The target is the transcription regulator PadR N-terminal domain-containing protein from Eubacteriales.

Target sequence: MESRFAQQLKKGVLDMVVLRLICERDTYGYELLQELEKKGESFFRLKEGTLYPVLYRLEDNGLIRASWKTGEGRVSPKKYYQITEDGKRVLEEYQEIWERFSACVDRLCGEEGK

Starting nanobody, numbered sequentially rather than by an antibody scheme: EVQLVESGGGLVQPGGSLTLSCAASGFSSREALEAWYRQAPGKKRELVAGIDNRGTTLYMDSVKGRFTISRDNAKNSVYLQMNSLRAEDTAVYYCARFPPGDLGENNVEHWGQGTLVTVSS

In silico complex, binder last:
Amino acid sequence: MESRFAQQLKKGVLDMVVLRLICERDTYGYELLQELEKKGESFFRLKEGTLYPVLYRLEDNGLIRASWKTGEGRVSPKKYYQITEDGKRVLEEYQEIWERFSACVDRLCGEEGK
Amino acid sequence: EVQLVESGGGLVQPGGSLTLSCAASGFSSREALEAWYRQAPGKKRELVAGIDNRGTTLYMDSVKGRFTISRDNAKNSVYLQMNSLRAEDTAVYYCARFPPGDLGENNVEHWGQGTLVTVSS
């Protein structure tokens, strides 16, 4: 069972993390779930019910765009996401804010704050 | 429990038109994908058209330009407008709901029971 604290931390950064993964390459929901779990060392093990609201919010804000990609042969159509130019700009802003925020938290809670 | 009910099938001449409806009851997920599949006698069931929660549509080449998928979220319904019908469109048409992201037949959460469309002179 994951703590409420951990859940709140994930909620606060999930938009940034998802946007970062899409920035690295165009991708679809199942692949994103796998990458989140893999790179997040199980900390970011999400379900579709958690991931897709994030994707819709990023789409609504113009930070990603979606298209259907149909494969040749037997490959089912998948909804792919691509980062927009606004998405790249916002991602840089989010990462800058996170860097400053995390440094402040470390200072207040870590050895420096003693 | 979710139930999907198709209606609007029937017999029509080549070149004719039909509108299929799919009404859902039991629950509504705004994240679900919706699609129409069809199965002709002796053939595999095949995707015809799909629509996502934002209204983005997808059509197989065999129906592009002739069929239009749409949804009415207020009525929890999906429609397939079929124009310029051909004999090869004869099939049982199924509506289906999917988890987000993938319209593959193996990922269907709920199937309707099907409605028969026969195109014959």
């Amino acid at each position: 069972m994951e703590s409420r604290f951990a859940q709140q931390l994930k909620k606060g950064v999930l938009d940034m993390v998802v946007l970062r993964l899409i920035c690295e390459r165009d991708t679809y929901g199942y692949e994103l779930l796998q990458e989140l779990e893999k790179k997040g060392e199980s900390f970011f093990r999400l379900k579709e019910g958690t991931l897709y609201p994030v994707l819709y919010r990023l789409e609504d804000n113009g930070l990603i765009r979606a298209s259907w990609k149909t494969g040749e042969g037997r490959v089912s159509p998948k909804k792919y996401y691509q980062i927009t130019e606004d998405g790249k700009r916002v991602l840089e802003e989010y990462q800058e804010i996170w860097e400053r925020f995390s440094a402040c938290v470390d200072r207040l809670c870590g050895e420096e704050g003693k | 429990e979710v139930q999907l009910v198709e209606s609007g099938g029937g017999l029509v001449q080549p070149g004719g038109s039909l509108t299929l409806s799919c009404a859902a009851s039991g629950f509504s997920s705004r994240e679900a994908l919706e699609a129409w599949y069809r199965q002709a006698p002796g053939k595999k069931r095949e995707l015809v058209a799909g629509i996502d929660n934002r209204g983005t549509t997808l059509y197989m080449d065999s129906v592009k330009g002739r069929f239009t998928i749409s949804r009415d979220n207020a009525k929890n319904s999906v429609y397939l407008q079929m124009n310029s019908l051909r004999a090869e469109d004869t099939a049982v048409y199924y509506c289906a709901r999917f988890p987000p992201g993938d319209l593959g037949e193996n990922n269907v959460e709920h199937w309707g029971q099907g409605t028969l469309v026969t195109v014959s002179s």

All structures and binding effects described here were predicted by computer, and none was measured.

The first mutant combined R54L in CDR2 with G101E in CDR3, and predicted binding was about the same as for the starting nanobody, which remained the template. Leucine still touched target E59 but gave up the salt bridges to E59 and D60. The new glutamate reached the target's Y28, Y30 and Y52, so a gain may have offset a loss.

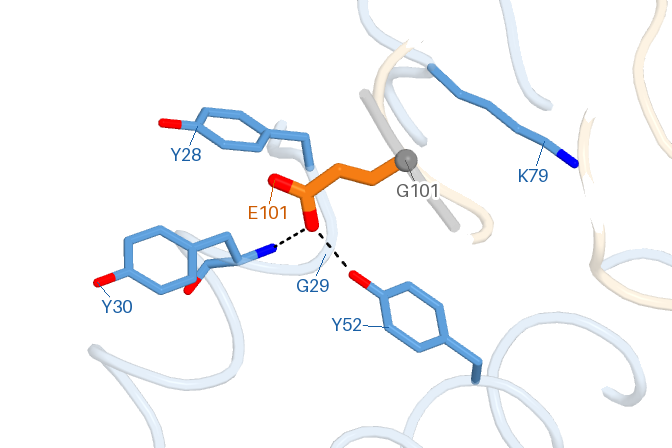
G101E beside target Y28, Y30, Y52 and K79, with the old side chain gray, the new one orange and target residues blue. Each close-up shows one of several predicted models, with close polar atoms joined by dashes; the description keeps to bonds found in a majority of the models.

R54I with L103V in CDR3 made the modelled interaction weaker. No reliable pose emerged, so any explanation rests on the old contacts. Isoleucine could not replace the arginine's salt bridges, and valine may have been too short to lie against target W68 as leucine had.

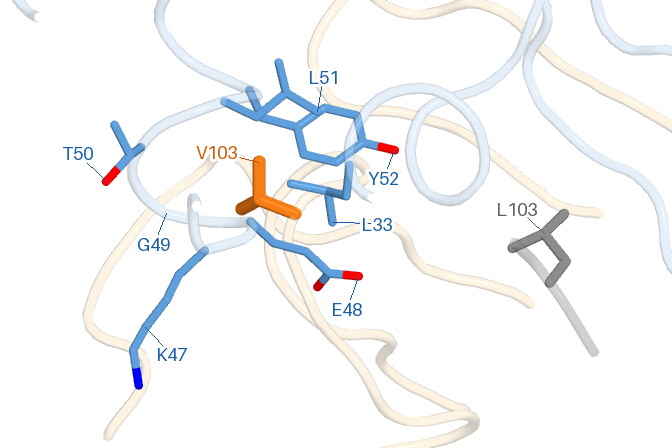
L103V, overlaid on the template's pose, with target residues including E48, L51 and Y52.

E31D in CDR1 with D102P in CDR3 was predicted to be damaging, and the complex could not be placed with confidence. Binder D102 had made a hydrogen bond to target S76 and a salt bridge to K78, neither of which a proline side chain can supply.

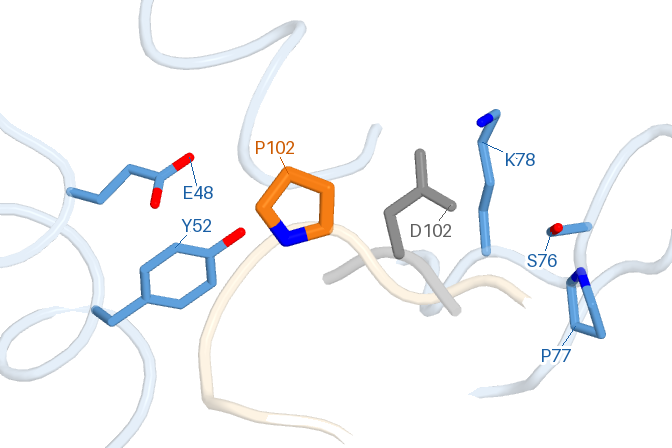
D102P with target E48, Y52, S76, P77 and K78.

With E31V and P100T, predicted binding was far stronger, and this mutant became the template. Valine gave up the glutamate's contacts with target Y56, while CDR3 position 100 moved from target Y52 to E48. Target E59 gained a hydrogen bond from binder N53 and lost its salt bridge to R54. Removing the proline may have let CDR3 settle better, but the contacts don't readily explain so large a gain.

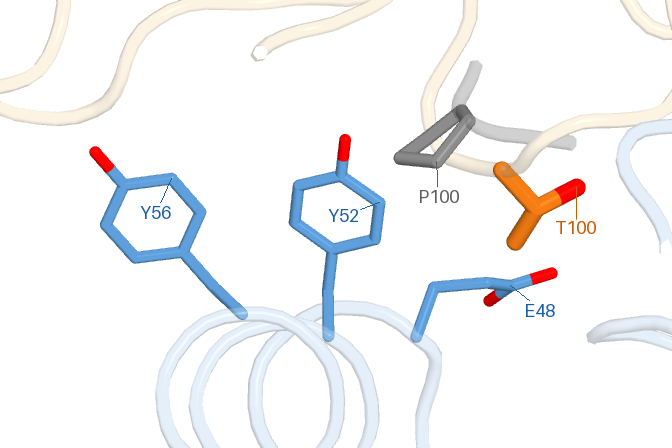
P100T near target E48, Y52 and Y56.

R30N plus G101E was predicted to be tolerated, without improving on the template. CDR1 residue R30 had only grazed target Y56. The glutamate hydrogen-bonded to target Y52 and the Y30 backbone, but binder N53 lost contact with Y56 and E59, and T100 with E48, perhaps cancelling the benefit.

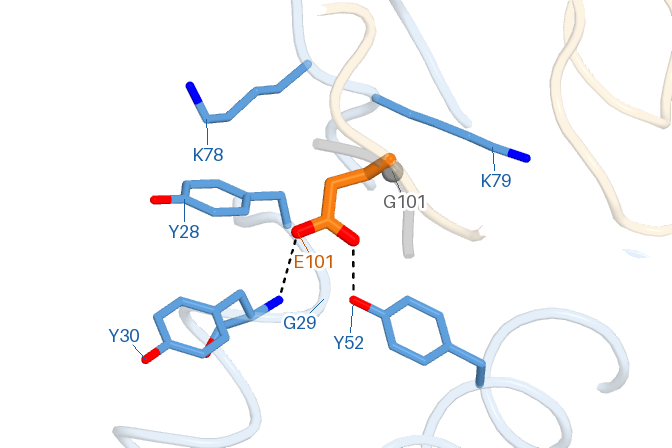
G101E among target Y28, Y30, Y52, K78 and K79.

The R54K and G101A mutant was less likely to bind, by the model. Lysine kept the salt bridge to target D60, and alanine kept the backbone hydrogen bond to target K79 while adding some packing there. The contacts offered no clear reason for the decline.

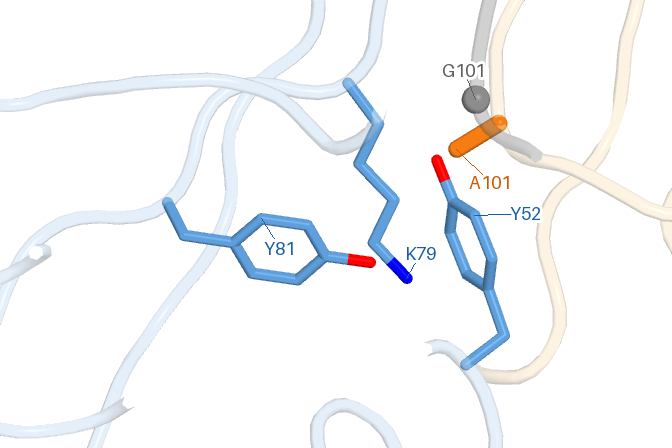
G101A next to target Y52, K79 and Y81.

Pairing R54N with L103R made predicted binding far weaker and left no trustworthy pose. Asparagine removed the charge that had paired with target D60, and arginine put a charge where leucine had rested on target W68. Either could have contributed.

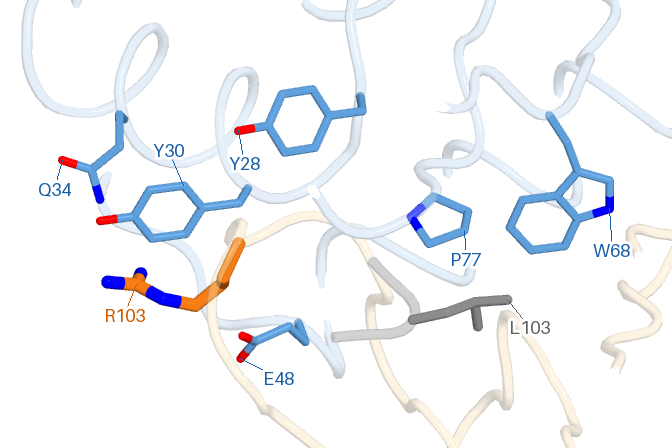
L103R, superimposed on the template's pose, with target residues including Y28, W68 and P77.

V31D with G101E left the modelled interaction essentially unchanged. Aspartate restored a contact between position 31 and target Y56, and the glutamate again bonded to target Y30 and Y52. The same binder N53 and T100 contacts disappeared as before, suggesting that G101E traded one set of interactions for another.

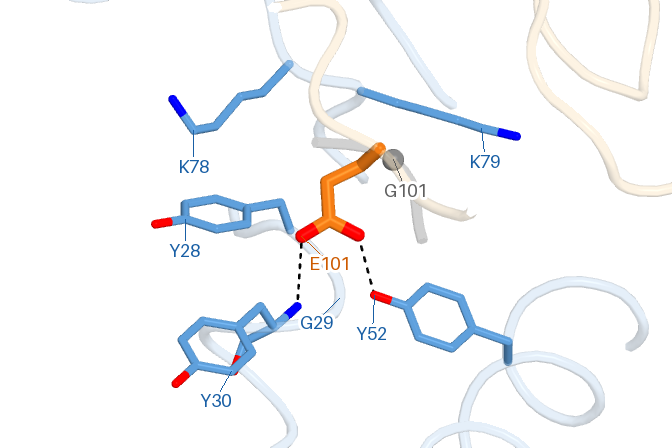
G101E with target Y28, Y30, Y52, K78 and K79.

S29P and R30G, both in CDR1, were together predicted to be neutral. Neither new residue held a steady contact, and only the arginine's glancing touch on target Y56 was lost. This stretch of the loop seemed to contribute little.

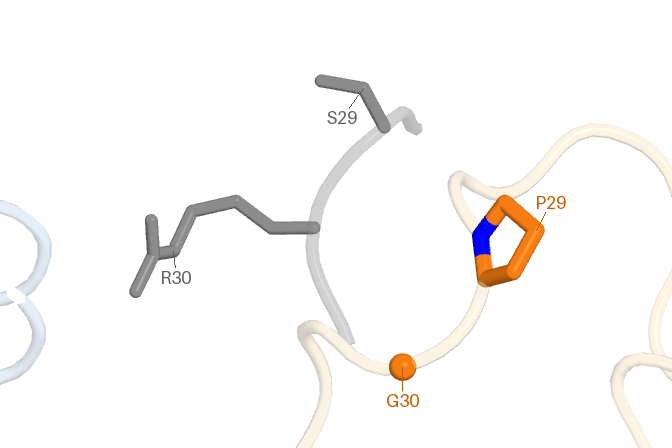
S29P and R30G, with the old binder overlaid on the new pose and no target residue close enough to draw.

When G101E was combined with G104S, the modelled interaction got much weaker, and no dependable pose was found. Binder G104 had only brushed target S76. Since G101E had been tolerated in other pairings, suspicion fell on the serine: CDR3 may need glycine's backbone freedom at 104.

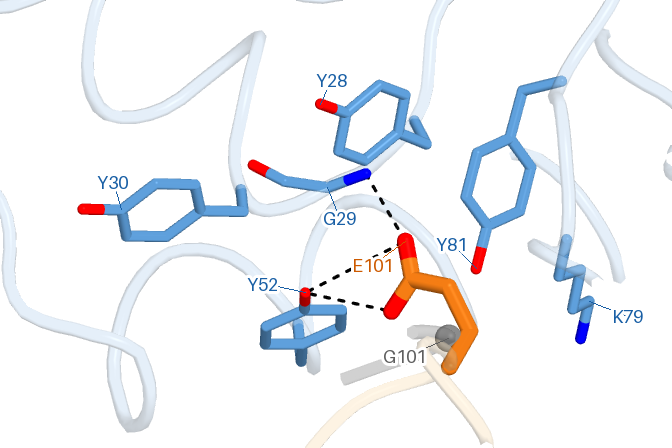
G101E alongside target Y28, Y30, Y52, K79 and Y81.

The R30N and P99H mutant was about as likely to bind as the template, by the model. In CDR3, histidine kept the proline's contact with target E48 and added a hydrogen bond, while N30 made a backbone hydrogen bond with target Y56. Such bonds can bring little when they merely replace bonds to water.

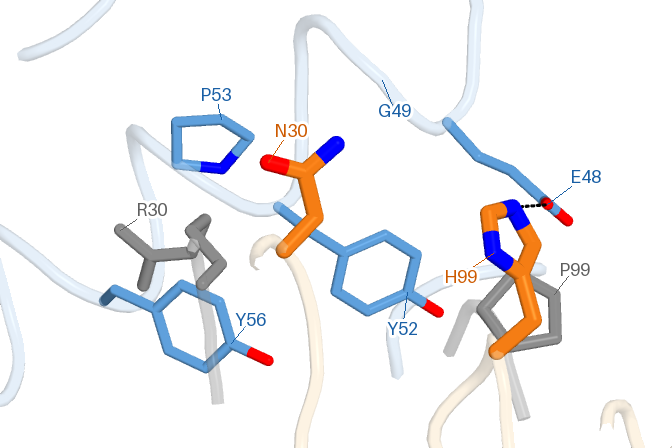
P99H and R30N near target E48, Y52 and Y56.

R30F with D102Y was predicted to be severely damaging. Phenylalanine spread across target E48, G49, Y52 and Y56, but tyrosine lost the aspartate's hydrogen bond to target S76 and salt bridge to K78. Binder D52 also left target W68, and N53 lost its bond to E59. The added packing apparently could not make up for these losses.

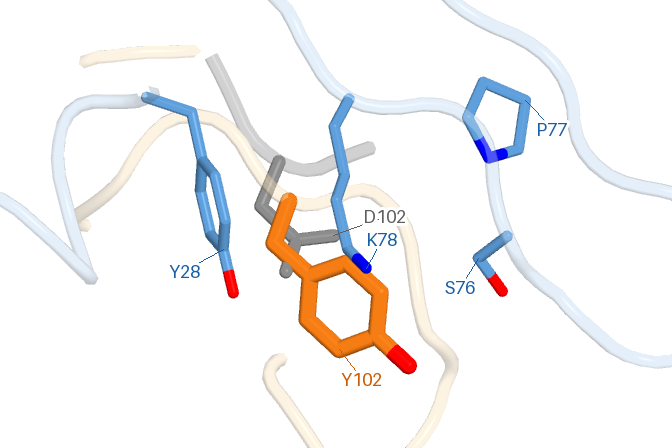
D102Y beside target Y28, S76, P77 and K78.

Predicted binding held steady with L58V and D102E. In CDR2, valine preserved the contacts with target W68 and P77. Glutamate lay against target Y28 and K78 without the former hydrogen bond or salt bridge, so keeping a negative charge near K78 may have mattered more than those exact bonds.

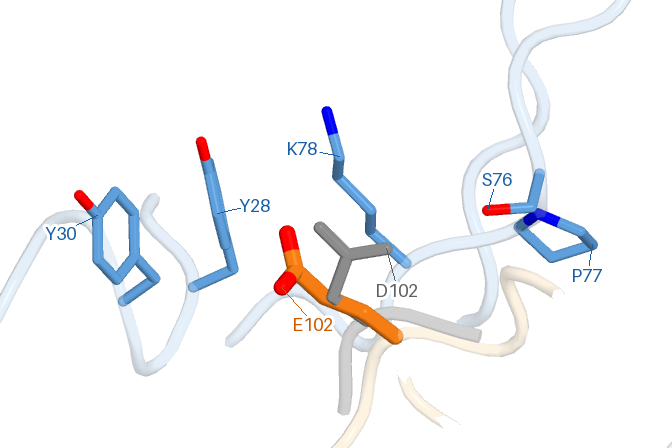
D102E with target Y28, Y30, S76, P77 and K78.

L33P in CDR1 and N53P in CDR2 weakened the modelled interaction. The prolines still touched target Y52 and Y56, respectively, but the asparagine's hydrogen bonds to target E59 and K79 were gone. That loss, or the stiffer backbone, may have been responsible.

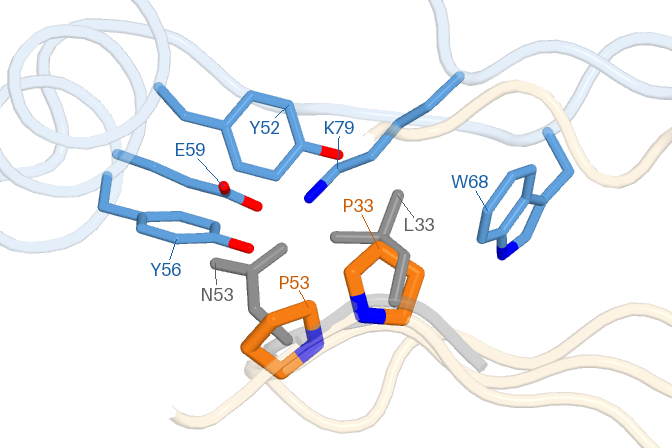
N53P and L33P among target Y52, Y56, E59, W68 and K79.

N53F together with L103I made binding less likely, by the model. Isoleucine retained the contact with target W68 and the backbone bond to P77. Phenylalanine stayed on target Y56 but could not hydrogen-bond to E59 or K79, making it the likelier cause, although binder D52 also lost contact with W68.

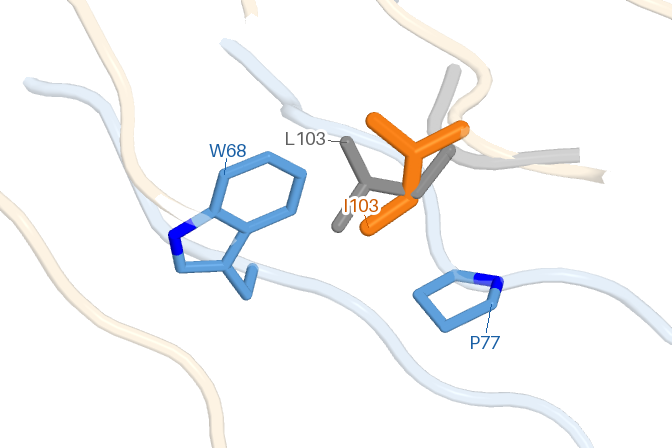
L103I against target W68 and P77.

T56L with P99G was predicted to be advantageous, and this mutant became the template. In CDR2, leucine kept the backbone hydrogen bond with target W68 and added packing along the strand at A66, S67 and W68. Glycine nearly let go of target E48. The larger nonpolar side chain was a plausible source of the gain, though a looser CDR3 could also have helped.

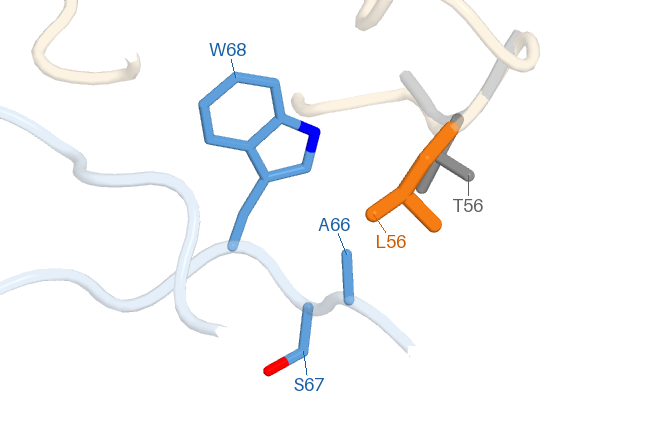
T56L along target A66, S67 and W68.

With A32N and G104T, predicted binding was much weaker. The CDR1 asparagine gained contact with target Y52 and a hydrogen bond to Y56, while binder D52 came away from target W68. Threonine, like glycine, only skimmed target S76. This again suggested a backbone role for G104, although that mutation was never tried alone.

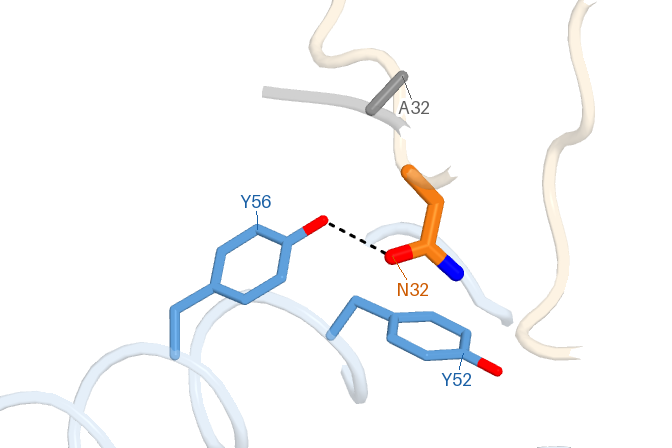
A32N near target Y52 and Y56.

The best design overall carried E31V, T56L, P99G and P100T. Its predicted binding was far stronger than the starting nanobody's, and its interface was modelled with moderate confidence.

Final sequence: EVQLVESGGGLVQPGGSLTLSCAASGFSSRVALEAWYRQAPGKKRELVAGIDNRGLTLYMDSVKGRFTISRDNAKNSVYLQMNSLRAEDTAVYYCARFGTGDLGENNVEHWGQGTLVTVSS

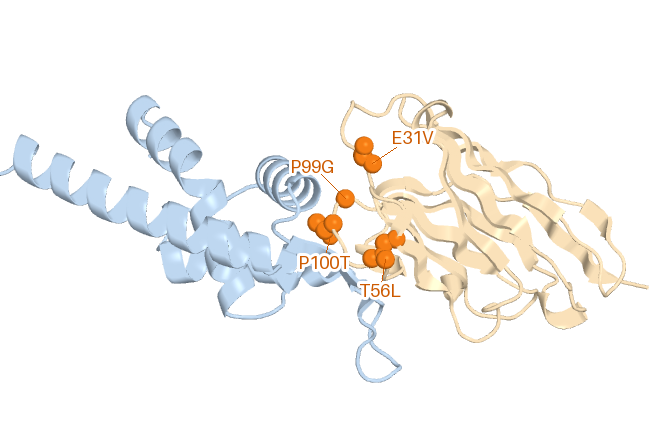
The whole final complex, with the target pale blue, the binder pale orange and side chains that differ from the start as orange spheres.

The predictions favor a binder that covers target W68 and its surroundings with nonpolar side chains: L33 and L103 on W68, L56 along A66 to W68, leucine or valine at 58 on W68 and P77, and framework L47 on P77. Around that patch they favor polar partners. In CDR2, D52 and N53 engage target K79, and R54 pairs with D60. In CDR3, an acidic residue at 102 sits by target K78, while the backbones of 101 and 103 bond to K79 and P77. The favored combination also has valine at 31, and glycine and threonine in place of the prolines at 99 and 100.

Because mutations came in pairs, preferences at single positions remain inferences. With that caveat, the predictions argue against replacing binder G104 or L103, removing the hydrogen-bonding side chain at 53, or putting proline or tyrosine at 102, and they mostly disfavor changing R54. Extra contacts with target Y52 and Y56 brought no predicted gain in any mutant that made them, so they appear not to be worth sacrificing the interactions around W68, K78 and K79.